# Side-chain swaps in a minibinder against a Nicotiana papain-family protein

The target is a peptidase C1A papain C-terminal domain-containing protein from Nicotiana, possibly just one domain of it. The site is mostly loops, with some strand, and mixes hydrophobic and charged side chains.

Target sequence: MTTVGDQYVLRFPKIGISDWEYLEEYEVTDALDLEPVTTSIDVYPSLLTHHRMAVWYPRPVELPILVPGSDKIQRHALLLTGYGVDTFVIPFYIGKGAWTVDSWMNGYIRVCRDFVKFAAKIRGQVFWRV

Starting binder, 91 residues: MSNLELVKELLKGVMSEEEKEKVIKEYIEEEGGPPSFKAGKKGQSFDDYYDESVKELAPLLRKVLSSPGVDGRKLQDKYVDLIYRIWKESQ

All structures and binding outcomes here come from computation, not experiment.

Initially, binder helix 3 lies against target residues 51–54, T87 and F88, while helix 4 reaches target Y57, F88, I90 and D114, among others. Every swap is in the binder, and each variant is compared with the parent sequence, meaning the best design so far.

## R62K

R62, on helix 3, has no lasting contact with the target. Lysine is predicted to be tolerated but brings no gain, so the parent stays. K62 makes no steady contact either, which probably explains the indifference.

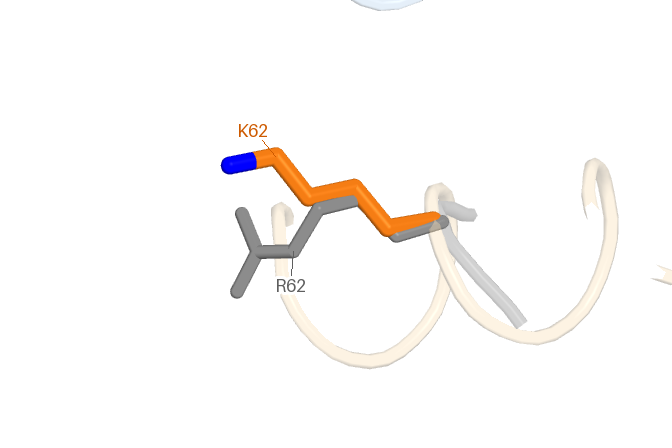
R62K, with the old side chain gray and the new one orange; target residues, blue in close-ups, are too distant to appear. Dashes in these pictures mark polar contacts in a single prediction; the text counts only contacts that most of the models share.

## Q76V

Q76, on helix 4, rests against target A54, V55, F88 and I90 and hydrogen-bonds to the V55 backbone. The valine variant scores far below the parent. The model cannot place it reliably, but a short, branched side chain could not make that hydrogen bond, a plausible cause.

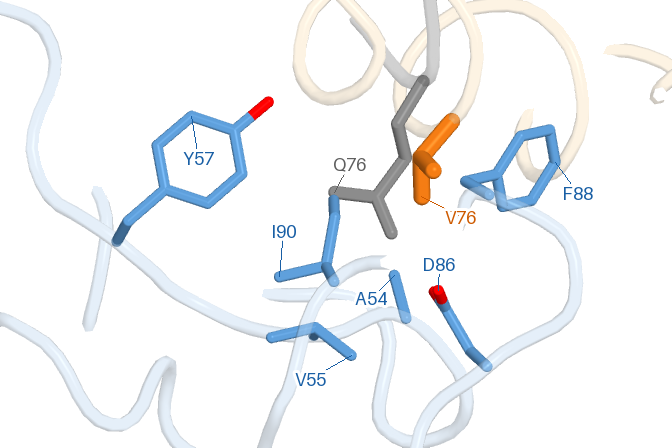
Q76V beside target A54, V55, Y57, F88 and I90.

## D47P and L75F

Binder D47 forms a salt bridge with target R52, and L75 leans on target F88. Together the swaps are predicted to be very damaging. No dependable complex emerges. Proline removes the charge and may distort helix 3, while phenylalanine may crowd F88; either could be responsible.

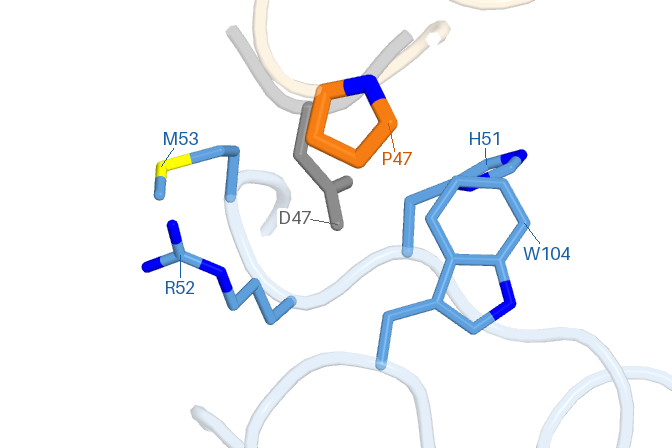
D47P near target H51, R52, M53 and W104.

## L65T and Y79H

L65 on helix 3 and Y79 on helix 4 both touch target F88. The pair is predicted to improve binding greatly and is carried forward.

Both new residues still meet F88, and T65 also reaches target V89. Elsewhere, binder Q76 gains a hydrogen bond to target Y57, binder D47 replaces F46 against target H51, and binder Y50 moves from target M53 to R52. Smaller side chains may let the helices settle better, though neither swap can be credited alone.

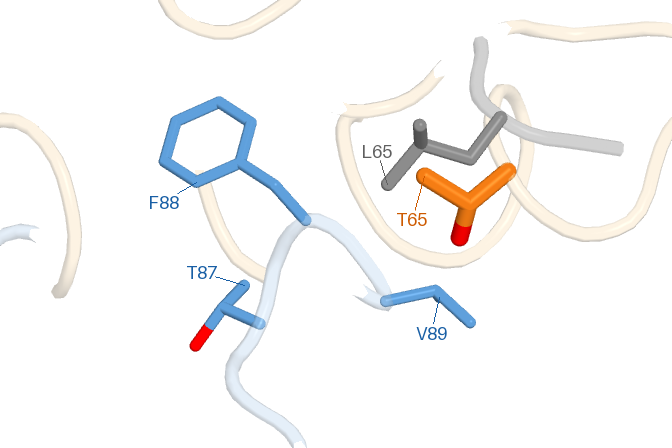
L65T beside target T87, F88 and V89.

## V80E

V80, on helix 4, only grazes target R52 and R59. With glutamate the design is more likely to bind, by the model, and becomes the parent sequence. E80 forms salt bridges with both arginines, so the gain probably comes from putting a negative charge within reach of each.

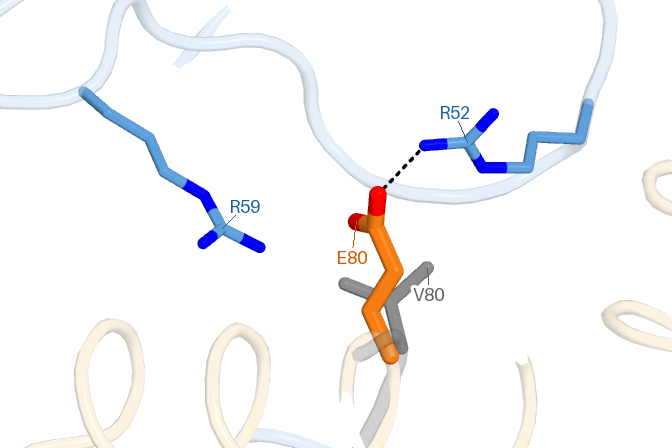
V80E with target R52 and R59.

## E17D and E31H

Neither of these helix 2 glutamates holds a contact with the target. The variant scores about level with the parent and is not kept. The replacements also stay out of the interface, presumably why little changes.

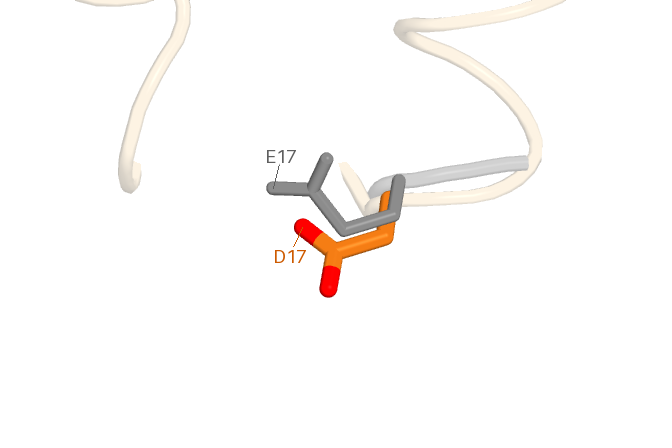
E17D, with no target residue near enough to draw.

## D77Q and E80S

Binder D77 lies against target Y57 and R59, with a hydrogen bond to the first and a salt bridge to the second; E80 pairs with target R52 and R59. Neutralizing both is predicted to impair binding severely.

Q77 keeps only the packing, S80 offers a hydrogen bond to R52, and binder D47 loses its salt bridge as well. Lost charge pairing with the arginines is the likely cost, though each swap's share is unknown.

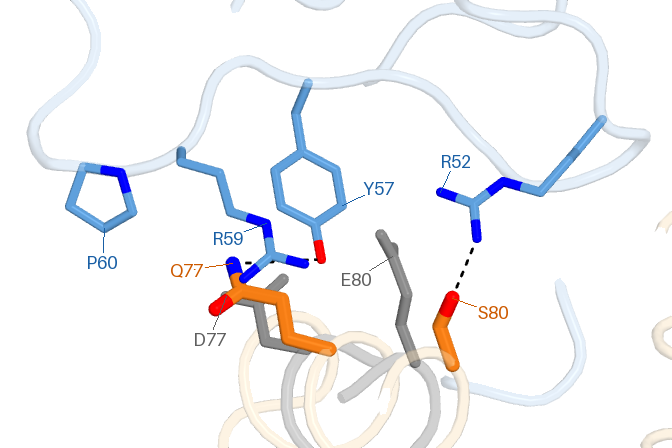
D77Q and E80S with target R52, Y57, R59 and P60.

## V7A and I83K

V7 on helix 1 and I83 on helix 4 have no persistent target partners. The combination is predicted to be advantageous, and both swaps join the parent sequence. Neither A7 nor K83 engages the target steadily, so the contacts leave this gain unexplained.

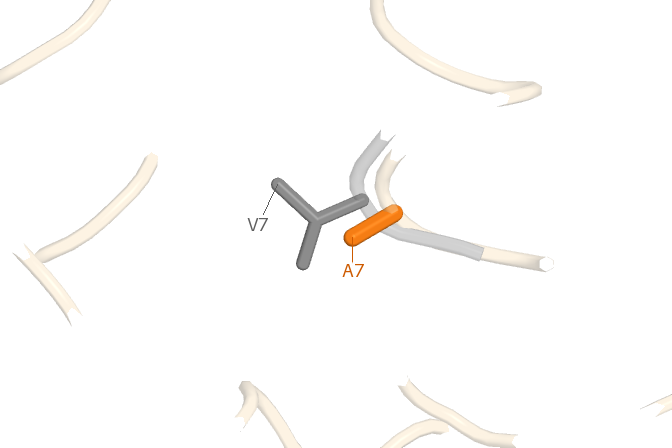
V7A, with no target residue in drawing range.

## R73Y

R73, on helix 4, makes a backbone hydrogen bond to target Y57, lies along target Y57, I90 and C112, and forms a salt bridge with target D114. Tyrosine leaves the design far less likely to bind, by the model. Its placement is uncertain, but a rigid, neutral ring probably cannot replace arginine's reach and charge.

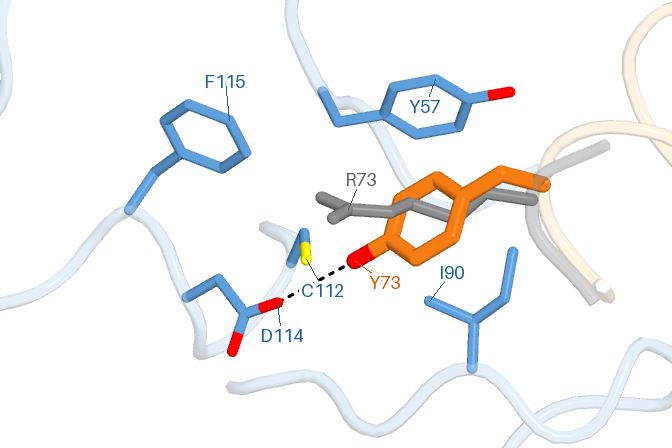
R73Y among target Y57, I90, C112, D114 and F115.

## R73S

Here serine replaces the same arginine, which spans target Y57, I90, C112 and D114. This variant scores far below the parent. S73 retains the backbone hydrogen bond and packing with Y57 but loses the other partners, suggesting that the long, positive side chain itself matters.

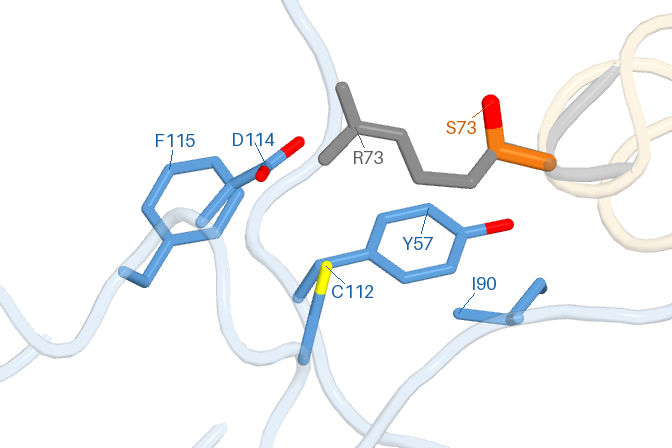
R73S among target Y57, I90, C112, D114 and F115.

## D51E and T65L

On helix 3, D51 touches target R52 and M53 and hydrogen-bonds to the M53 backbone, while T65 meets target F88 and V89. A large impairment of binding is predicted.

E51 still touches M53 but loses the hydrogen bond and R52, and binder Y50 slips from target R52 and A54 to M53. L65 keeps both of threonine's partners. The longer acid may fit the backbone poorly, but the return to leucine could also contribute.

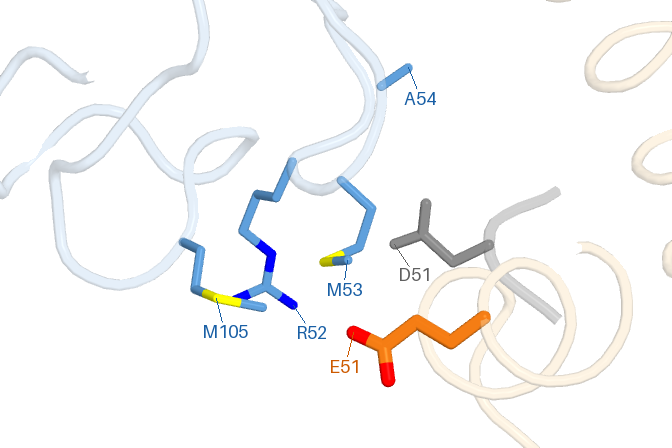
D51E beside target R52, M53, A54 and M105.

## H79F and E80I

Binder H79 sits against target F88, and E80 bridges target R52 and R59. These hydrophobic swaps are predicted to be highly damaging.

F79 stays on F88, but I80 merely brushes target A54, and binder D51 loses its backbone hydrogen bond. New salt bridges from binder D48 and D51 to R52 apparently do not compensate. Losing the glutamate is a plausible cause, though it is not isolated here.

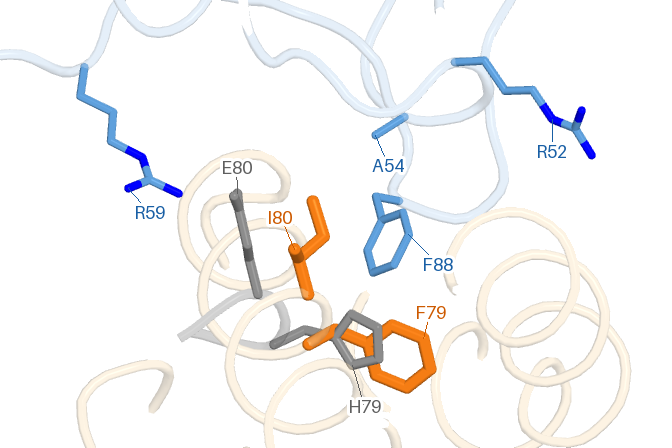
H79F and E80I with target R52, A54, R59 and F88.

## Q76L

In the current parent, Q76 hydrogen-bonds to the target's V55 backbone and Y57 while nestling against Y57, F88 and I90. Leucine scores far below glutamine. It keeps those packing partners but makes neither hydrogen bond, and binder R73 and D77 lose some packing too. As with valine, the inference is that hydrophobic contact cannot replace the amide.

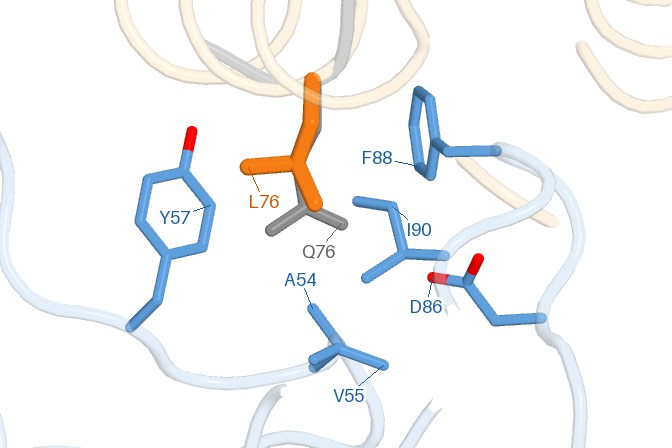
Q76L beside target A54, V55, Y57, F88 and I90.

## E80D and D81E

Binder E80 pairs with target R52 and R59, and its neighbor D81 with R59. Exchanging the acids makes binding much less likely, by the model. D80 reaches only R59, E81 has no stable partner, and binder D51 loses its hydrogen bond to target M53. Net charge is unchanged, so side-chain length and placement seem to matter.

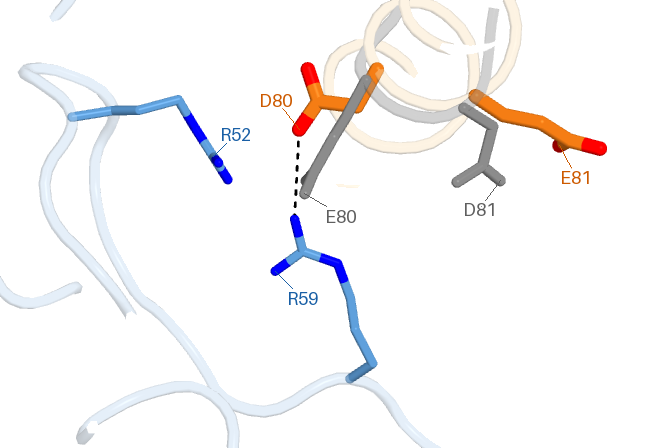
E80D and D81E with target R52 and R59.

## T65L and R73Y

Binder T65 contacts target F88 and V89, while R73 extends across target Y57, I90 and C112 to D114. The two swaps are predicted to impair binding sharply.

The binder shifts position. Y73 now lies against target Y57, R59 and P60 and hydrogen-bonds to the P58 backbone, L65 touches only F88, and binder D47 leaves target H51 and R52. Tyrosine alone was already predicted to be damaging, so it may account for much of this.

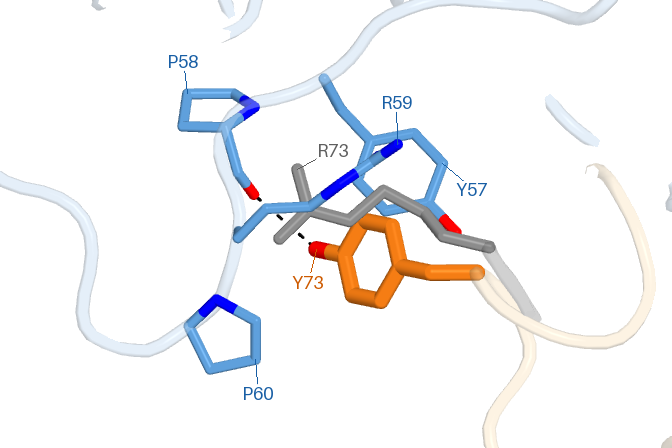
R73Y, with the old binder laid onto the new pose, near target Y57, P58, R59 and P60.

## R73F and E80Y

Aromatic rings replace binder R73, the partner of target D114, and E80, the partner of target R52 and R59. The result scores far below the parent. There is no trustworthy bound structure to inspect, but neither ring can form the original salt bridges, which is a likely reason.

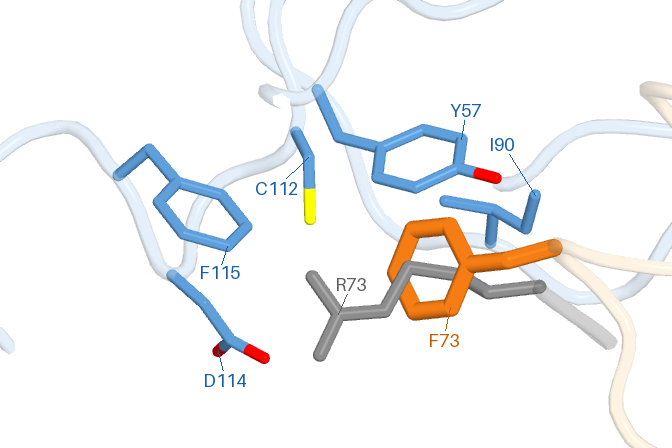
R73F among target Y57, I90, C112, D114 and F115.

## L75A and D77F

Binder L75 touches target F88, and D77 has its hydrogen bond to target Y57 and salt bridge to R59. By the model, this variant is far less likely to bind.

A75 still meets F88, and F77 rests on Y57 and R59 without the polar bonds. Binder Q76 also loses its hydrogen bond to Y57. A weakened polar network, thinner packing on F88, or both may be responsible.

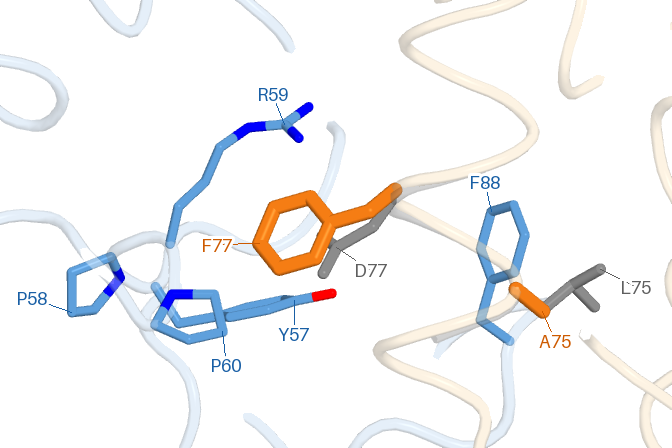
L75A and D77F with target Y57, R59 and F88.

## The best design and what this target wants

The best design carries V7A, L65T, Y79H, V80E and I83K. It scores far above the start, and its interface is modelled with confidence.

Its sequence: MSNLELAKELLKGVMSEEEKEKVIKEYIEEEGGPPSFKAGKKGQSFDDYYDESVKELAPLLRKVTSSPGVDGRKLQDKHEDLKYRIWKESQ

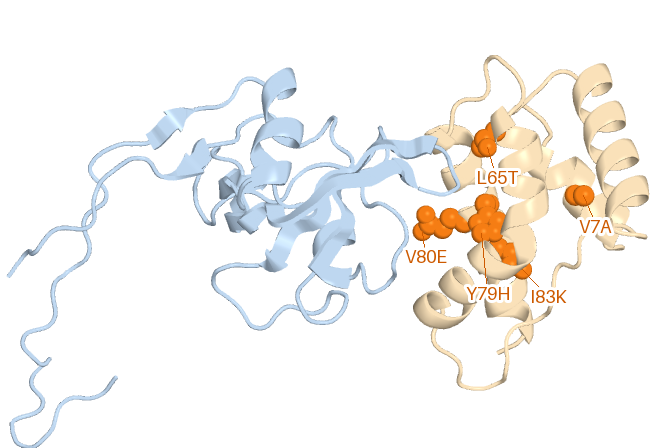
The whole complex, with the target pale blue, the binder pale orange and side chains that differ from the start as orange spheres.

The predictions favor well-placed acids facing target R52 and R59. Binder E80 is the clearest case, since it reaches both and its predicted benefit comes from a single swap. Binder D47, D51, D77 and D81 complete that network, although each was changed only alongside another residue.

They also favor arginine at binder position 73, reaching target D114, and glutamine at 76, hydrogen-bonding to target V55 and Y57. Target F88 is surrounded by binder V54, L61, T65, L75, Q76 and H79, with the smaller T65 and H79 preferred as a pair over the original leucine and tyrosine.

The swaps to avoid, by the model, are those that trade these polar contacts for hydrophobic or short side chains. Even exchanging aspartate and glutamate at the interface deserves caution, because the charge appears to help most when it reaches its partner.